# Nanobody substitutions against a Flavobacteriales transposase

The target is a transposase from Flavobacteriales.

Target sequence: MNFKSIHIGQMIEQKMKESEIDSQRICNFLKCTEEEIKQMCQQKILDTETLLKWCKLLEYDFFRIYSQHLILYAPPTAKYKAGKTSLPQFRKNIYTKEIIDFILEQISTGEMTKTDVIKKYGIPKTTLYKWLIKHTEQTEI

Starting nanobody, numbered sequentially rather than by an antibody scheme: QLQLVESGGGLVQAGGSMRLSCAASRNVDDWVVGWHRQAPGKQRELVAKIIVEVTEYADSVKGRFTISRDNTKNTVYLQMNSLKVEDTAVYYCAAGRPMRKNAYWGQGTQVTVSS

Predicted complex (target, then binder):
């Protein structure tokens, strides 16, 4: 999965196929035609109100795909900045299996060092080592 | 290249304590180092492992065993308290780099817990 360039229509289409949801139910919930569904699945972007309806219908939080993108591609200073806000404050990052696997693969291939990963993605050192200890393969011999 | 030498095994009565040592021939602070054990007629099982400050334990030993390290001696320890007869096994030290397939194993040290 490519978290850098998100095609939301493709993600919706994939989830529809997996859920085997009836197309009539989709049309009724979204108040749209089957042709309009096809057009949405071809679009790289959707308005947030429509995306929220898809999240409710398919019981899948598509907005988390965008939050994972921020983990990978937001500037490092933004990840560490402790700013005051009157908006709700989120308590911790949510790391999906796909993000963990992507990051660990960068280390496995030698593309990045452990230090590089910590700096680039703003991952606490302890968190990275918790991933590493669980994903270490050790041969019996 | 890495060599691992276990020591500290032997005979101990149930309820007793014992400390195993795994001396590494080089610094392994950023390696995964673990203790495994194999009882007669059973498959080898993980007991505990450590990387830097992060530890994991098998459920059967939680609260009784503690894995630790002394970076100045390149040595990893397994402190075993409240020993039970079912802890009887050959204990092996193993080490490997994270995200690498290579693993290095010690020769094993016998731990026998008598009732």
């Amino acid at each position: 999965m490519n978290f850098k360039s998100i095609h939301i229509g493709q993600m919706i289409e994939q989830k529809m196929k997996e859920s085997e949801i009836d197309s009539q139910r989709i049309c009724n919930f979204l108040k749209c035609t089957e042709e309009e569904i096809k057009q949405m699945c071809q679009q790289k972007i959707l308005d947030t109100e429509t995306l929220l309806k898809w999240c409710k219908l398919l019981e899948y939080d598509f907005f988390r795909i965008y939050s994972q993108h921020l983990i990978l591609y937001a500037p490092p200073t933004a990840k560490y900045k402790a700013g005051k806000t009157s908006l709700p404050q989120f308590r911790k990052n949510i790391y999906t299996k796909e993000i963990i696997d992507f990051i660990l693969e960068q280390i496995s291939t030698g593309e990045m060092t452990k230090t590089d990963v910590i700096k680039k993605y703003g991952i606490p050192k302890t968190t990275l080592y918790k991933w590493l200890i669980k994903h270490t393969e050790q041969t019996e011999i | 290249q890495l060599q691992l030498v276990e020591s500290g095994g032997g005979l101990v009565q149930a309820g007793g304590s014992m400390r195993l040592s795994c001396a590494a021939s080089r610094n392994v602070d950023d390696w995964v180092v673990g203790w495994h054990r194999q009882a007669p007629g059973k498959q080898r099982e993980l007991v505990a492992k450590i990387i830097v400050e992060v530890t994991e334990y098998a459920d059967s030993v939680k609260g009784r065993f503690t894995i630790s390290r002394d970076n100045t001696k390149n040595t990893v320890y397994l402190q075993m308290n409240s020993l039970k007869v079912e802890d009887t096994a050959v204990y092996y030290c193993a080490a490997g780099r994270p995200m690498r397939k290579n693993a290095y194993w010690g020769q094993g040290t016998q731990v026998t817990v008598s009732s």

Every complex described here is a computed model, and every outcome is a prediction rather than a measurement.

## Trial 1

Problem: What do E56D, P98V and M99R do to the starting binder?

Solution: They bring a predicted loss, so the start remains the working design. Binder E56 originally rests against target I133, P98 against target L132, and M99 against target L104 and S108. Disturbing these largely nonpolar contacts may be costly, but the variant cannot be placed reliably enough to tell.

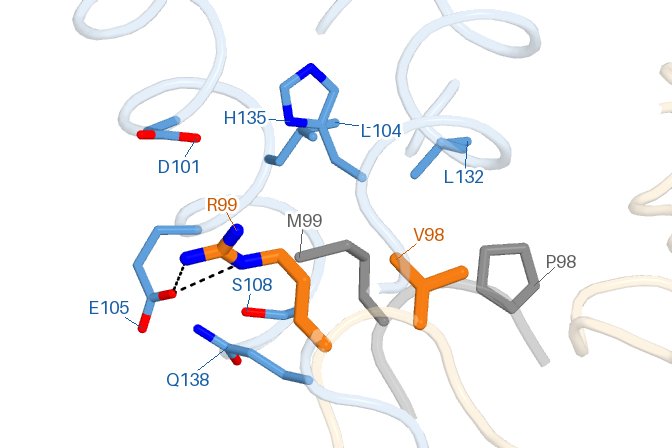
Binder M99R and P98V near target L104, S108 and L132, with old side chains gray, new ones orange and target residues blue. These views use one predicted model apiece and draw its polar contacts as dashes; the description keeps to bonds found in a majority of the models.

## Trial 2

Problem: How does the binder fare with D30Y and I51V?

Solution: The pair is a predicted loss and is dropped. Binder D30 only grazes target K114, while I51 in CDR2 lies against target Y129 and I133. The shorter valine may cover that hydrophobic surface less well, though its position is uncertain and D30Y could also be responsible.

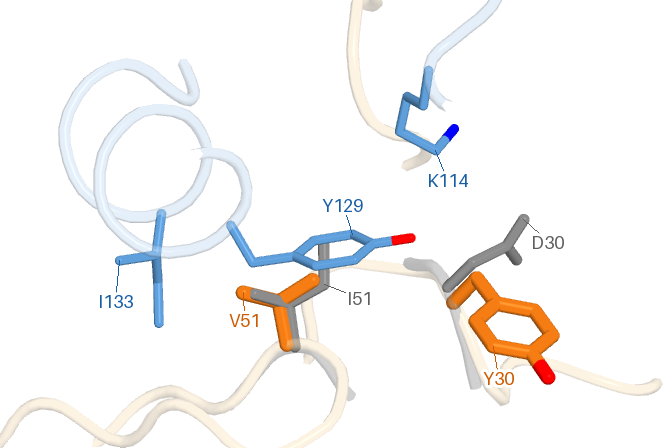
Binder D30Y and I51V, overlaid on the earlier pose beside target K114, Y129 and I133.

## Trial 3

Problem: What follows from R100K and K101V in the binder's CDR3?

Solution: The prediction is essentially unchanged, and neither is kept. Lysine gives up binder R100's hydrogen bond to the backbone of target S108, while binder position 101 still only skims the target. That hydrogen bond appears dispensable.

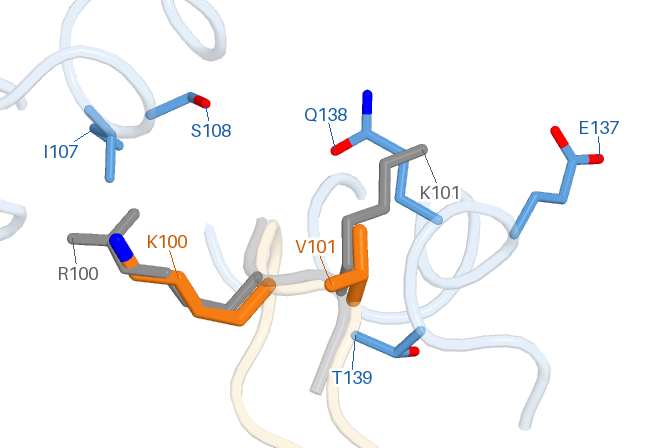
Binder R100K and K101V near target S108, Q138 and T139.

## Trial 4

Problem: What happens when the binder takes V32T and E56W?

Solution: A predicted loss leaves the working design as it is. Binder V32 contacts target T136, and E56 contacts target I133. One substitution adds polarity and the other bulk, but with no dependable model of the complex, neither can be singled out.

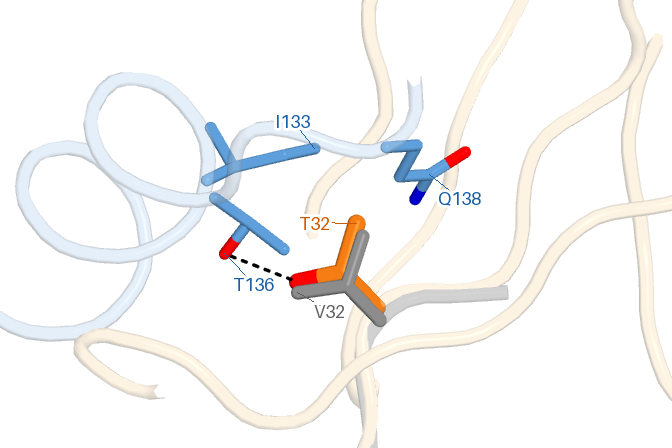
Binder V32T near target I133, T136 and Q138.

## Trial 5

Problem: How do I51W and A103V affect the binder?

Solution: The predicted loss is large, and both are discarded. Binder I51 sits against target Y129 and I133, whereas A103 hardly reaches target T139. Tryptophan may be too large for the isoleucine's site, although the modelled arrangement is too uncertain to show it.

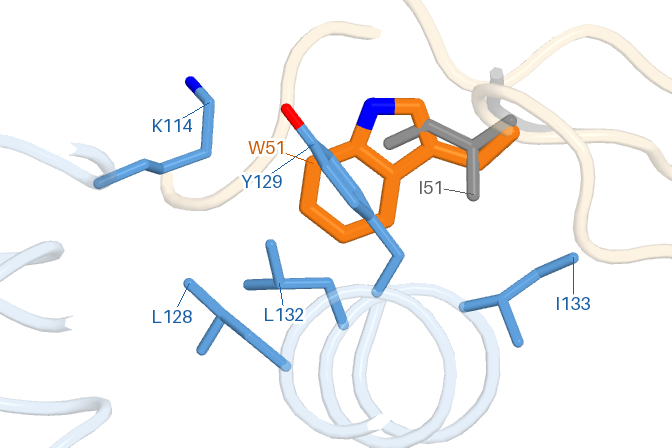
Binder I51W, overlaid on the earlier pose beside target Y129, L132 and I133.

## Trial 6

Problem: What comes of I51Y and V54I in the binder's CDR2?

Solution: The result is a predicted tie, so the working design stands. Binder Y51 keeps target Y129 and I133 and adds L132, while I54 retains valine's contacts with target Y129, K130 and I133. Binder K49 also gains a hydrogen bond to the backbone of target I141. The larger side chains seem to fit, but extra contacts need not bring an advantage.

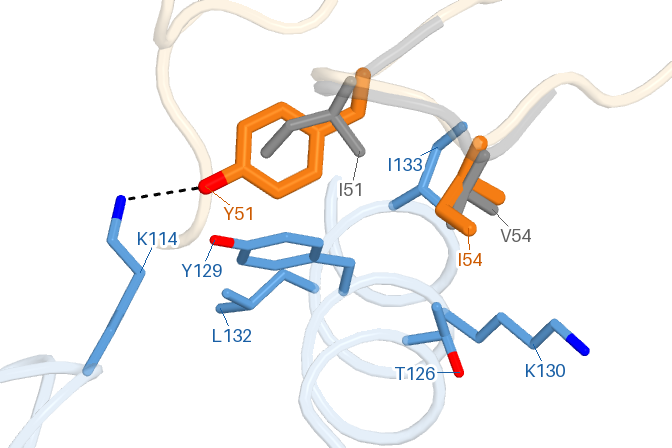
Binder V54I and I51Y near target Y129, K130, L132 and I133.

## Trial 7

Problem: Where do V52I and M99S leave the binder?

Solution: They produce a predicted loss and are set aside. Binder V52 leans on target Y129, and M99 on target L104 and S108. The new contacts are unclear, but a small, polar serine probably cannot replace methionine's hydrophobic reach.

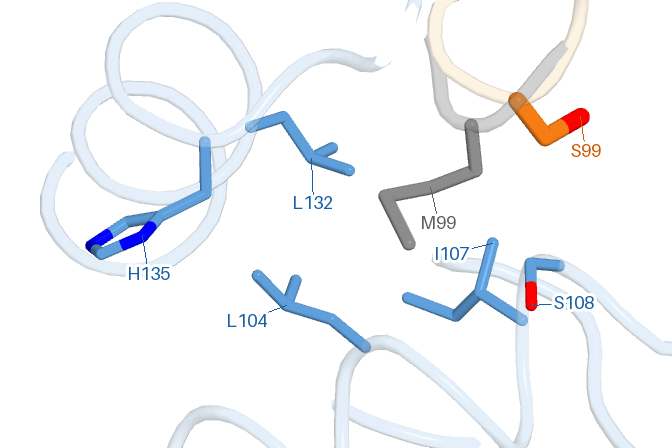
Binder M99S near target L104, I107 and S108.

## Trial 8

Problem: What if the binder carries T55E, E56N and M99R?

Solution: There is little predicted change, and the set is not kept. In a shifted pose, binder R99 retains target L104, forms salt bridges with target D101 and E105, and hydrogen-bonds backbone to backbone with target H135. Binder D29 and D30 also engage target K114.

Meanwhile, binder positions 49, 55 and 56 lose target I133, and I51 loses target Y129. The new charge pairs seem to be offset by a looser CDR2.

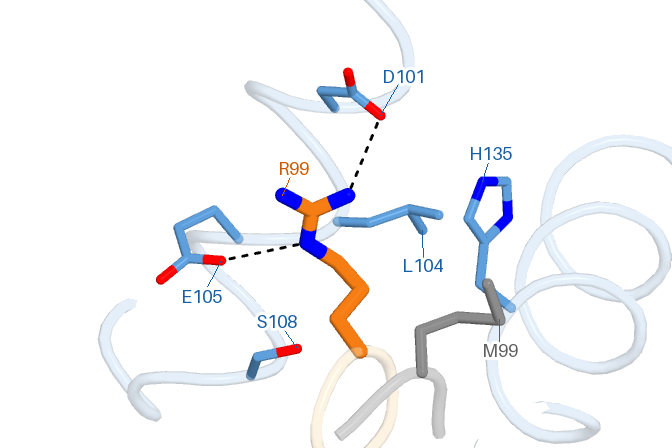
Binder M99R near target D101, L104 and E105, with the old binder overlaid on the new pose.

## Trial 9

Problem: How does the binder respond to K49W, V54W and E56R?

Solution: With a predicted loss, so none carries forward. All three original residues touch target I133, and binder K49 hydrogen-bonds to its backbone. Removing that lysine and adding bulk may spoil the fit against the helix, though no trustworthy pose emerges.

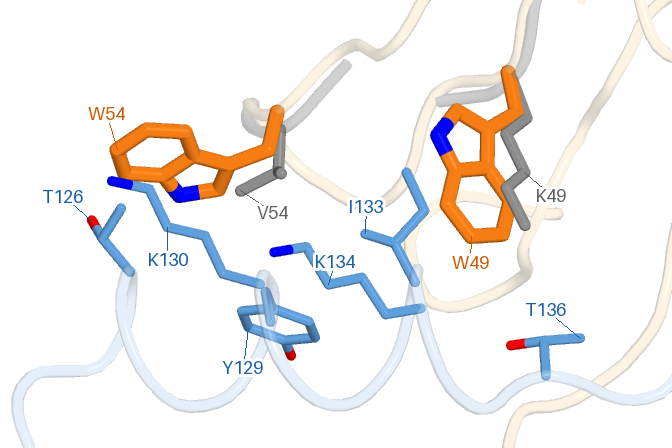
Binder V54W and K49W, overlaid on the earlier pose beside target Y129, K130 and I133.

## Trial 10

Problem: What is the effect of binder substitutions V32L, V54D and A94L?

Solution: A large predicted loss rules them out. Binder V32 meets target T136, V54 covers target Y129, K130 and I133, and A94 has no stable contact. The variant's placement is unresolved. Burying aspartate's charge could be costly, as could crowding by either leucine.

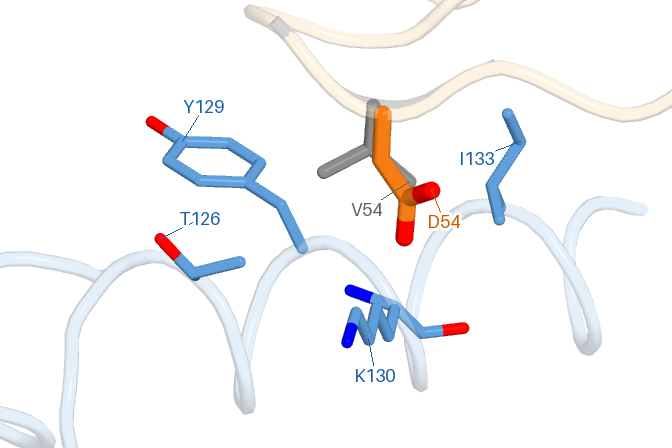
Binder V54D, overlaid on the earlier pose beside target Y129, K130 and I133.

## Trial 11

Problem: What do G96Q and M99R do in the binder's CDR3?

Solution: They give a predicted loss and are not retained. Binder G96 makes no lasting contact, but glutamine could restrict the loop, while arginine brings charge to where M99 meets target L104. Without a reliable pose, both explanations remain tentative.

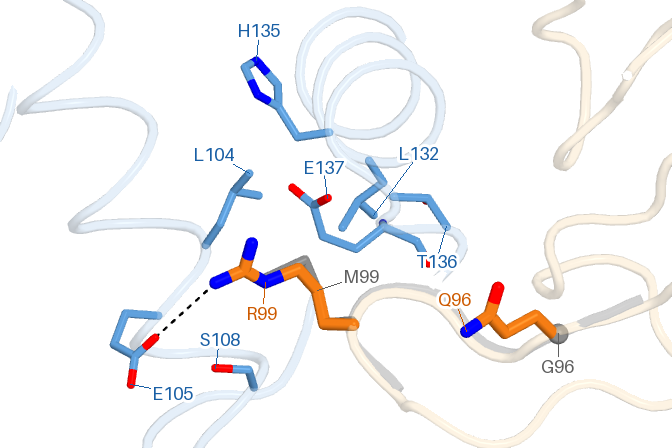
Binder M99R and G96Q near target L104, S108, H135 and T136.

## Trial 12

Problem: How does a binder with W31L, V54K and M99R compare?

Solution: It shows a predicted loss, and the working design holds. Binder W31 has no consistent target partner, whereas V54 and M99 lie against target Y129 and L104, respectively. Charging both hydrophobic positions may hurt, but the model cannot settle where this variant sits.

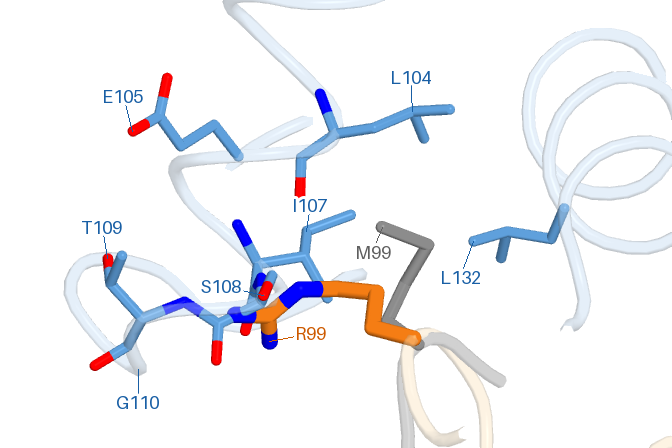
Binder M99R, overlaid on the earlier pose beside target L104, E105 and S108.

## Trial 13

Problem: What results from I51L, V52I and E56W in the binder?

Solution: The prediction stays about level, and the set is not adopted. Binder L51 adds target L132 to isoleucine's contacts, I52 stays on target Y129, and W56 loosens the contact with target I133. Binder V32 and H36 gain hydrogen bonds to target Q138, and binder R44 a salt bridge to target E140. The contacts do not explain why these additions yield no gain.

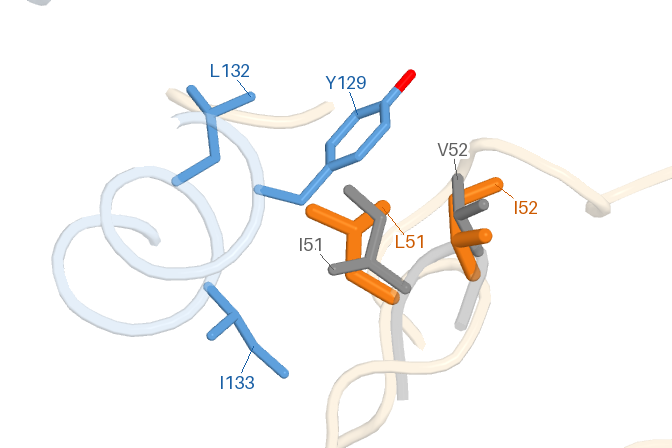
Binder I51L and V52I near target Y129, L132 and I133.

## Trial 14

Problem: What changes with binder substitutions R100T and K101R?

Solution: Neither a gain nor a loss is predicted, so the working design stays. Binder T100 lacks arginine's hydrogen bond to target S108, and R101, like lysine, only brushes the target's terminal loop. As in trial 3, these side chains appear to matter little.

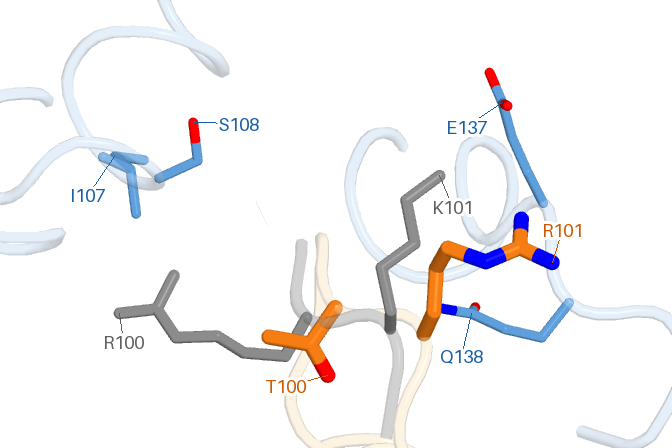
Binder K101R and R100T near target S108, E137 and Q138.

## Trial 15

Problem: How does the binder do with I51L and M99L?

Solution: This pair earns a predicted gain and enters the working design. Binder L51 keeps target Y129 and I133 and adds L132. Binder L99 keeps target L104 and S108 and adds I107 and L132, suggesting that branched leucine fills this hydrophobic patch better than methionine. I51L also appears in the tie of trial 13, but neither substitution is tested alone.

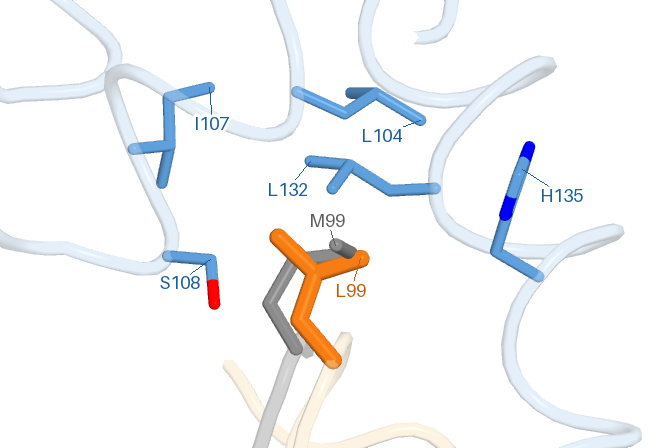
Binder M99L near target L104, I107, S108 and L132.

## Trial 16

Problem: What do L51F and R97V do to this working design?

Solution: A predicted gain follows, and both carry forward. Binder F51 retains leucine's partners and reaches target K114, while position 97 trades a glancing contact with target T139 for one with T136. Binder H36 and the V32 backbone gain hydrogen bonds to target Q138, and binder K49 gains one to the backbone of target T136, although binder P98 leaves target L132. The benefit may come from the ring, the better-held target loop, or both.

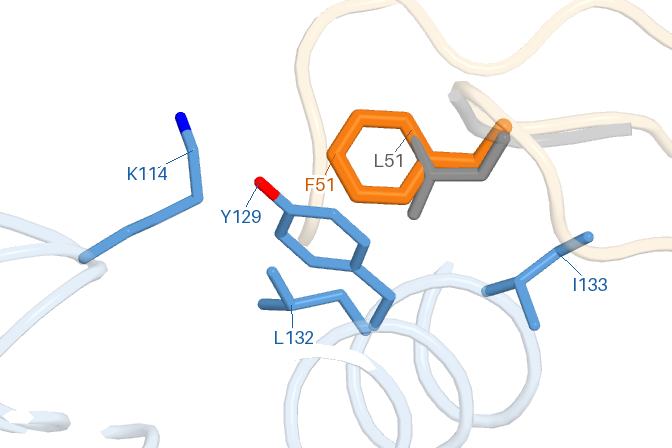
Binder L51F near target K114, Y129, L132 and I133.

## Trial 17

Problem: What happens with F51L, V52D and G96S in the binder?

Solution: Together they make a predicted gain and become part of the working design. Binder D52 still lies against target Y129 and adds a salt bridge to target K125. Binder S96 hydrogen-bonds to target Q138, which glycine scarcely reached. These polar pairings plausibly outweigh the contacts lost between binder positions 51, 53, 54 and 56 and target K114, Y129, I133 and K134, respectively.

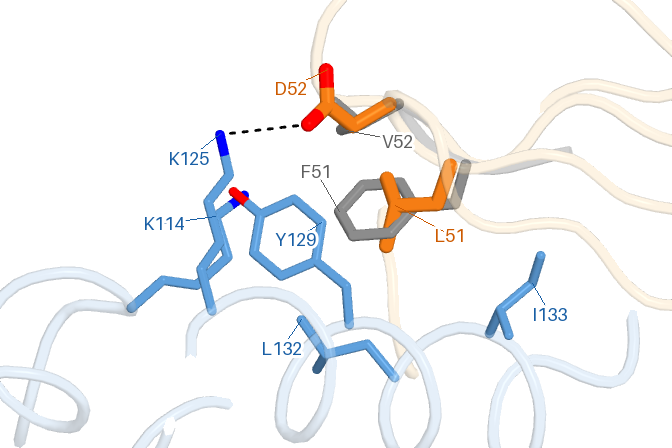
Binder F51L and V52D near target K114, K125 and Y129.

## Trial 18

Problem: How do L51I, V54K and L99R affect the working design?

Solution: They cause a large predicted loss and are dropped. Binder L51 and V54 cover the helix around target Y129, while L99 nestles among target L104, I107, S108, L132 and H135. Two new positive charges probably suit these largely nonpolar sites poorly, especially beside target K130, though the variant's own contacts cannot be established.

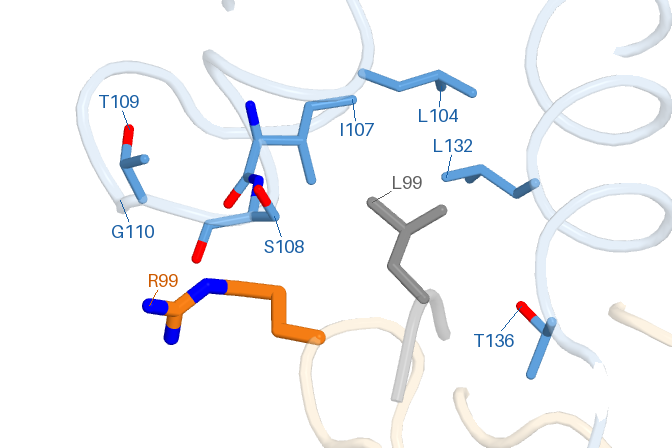
Binder L99R, overlaid on the earlier pose beside target L104, I107 and L132.

## The final design and what the predictions favor

The best design comes from trial 17 and differs from the start by I51L, V52D, G96S, R97V and M99L. Its predicted gain over the start is large, and its interface is modelled with moderate confidence.

Final sequence: QLQLVESGGGLVQAGGSMRLSCAASRNVDDWVVGWHRQAPGKQRELVAKILDEVTEYADSVKGRFTISRDNTKNTVYLQMNSLKVEDTAVYYCAASVPLRKNAYWGQGTQVTVSS

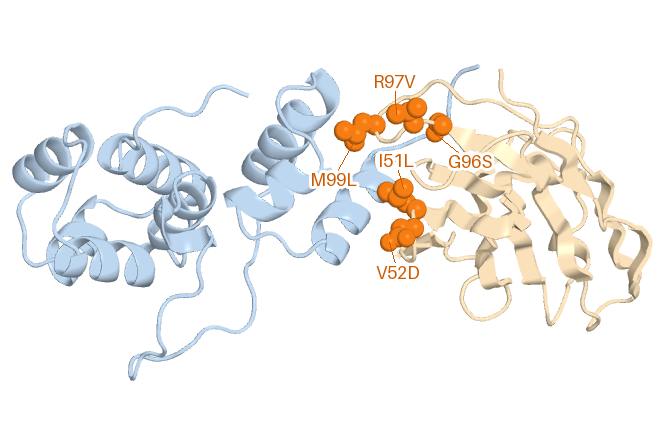
The final complex, with the target pale blue, the binder pale orange and side chains that differ from the start as orange spheres.

The predictions favor moderately sized hydrophobic side chains against the target's helices. Binder position 99 suits leucine, spanning target L104, I107 and L132, with binder P98 alongside. Binder position 51 suits leucine or phenylalanine against target Y129, L132 and I133, and position 54 accepts valine or isoleucine.

Around this core, they favor matched polar groups: binder D52 facing target K125, binder K49 bonding to the backbone of target I133 and T136, and binder H36 and S96 bonding to target Q138. That glutamine is further held by the backbones of binder V32 and A94 and by binder A103 and W105. The side chains at binder positions 100 and 101 appear tolerant of change.

Because substitutions come in groups, what to avoid is an inference. Predicted losses accompany tryptophan or valine at binder position 51, charge or tryptophan at 54, and serine at 99. Arginine at 99 at best breaks even, and then only in a shifted pose.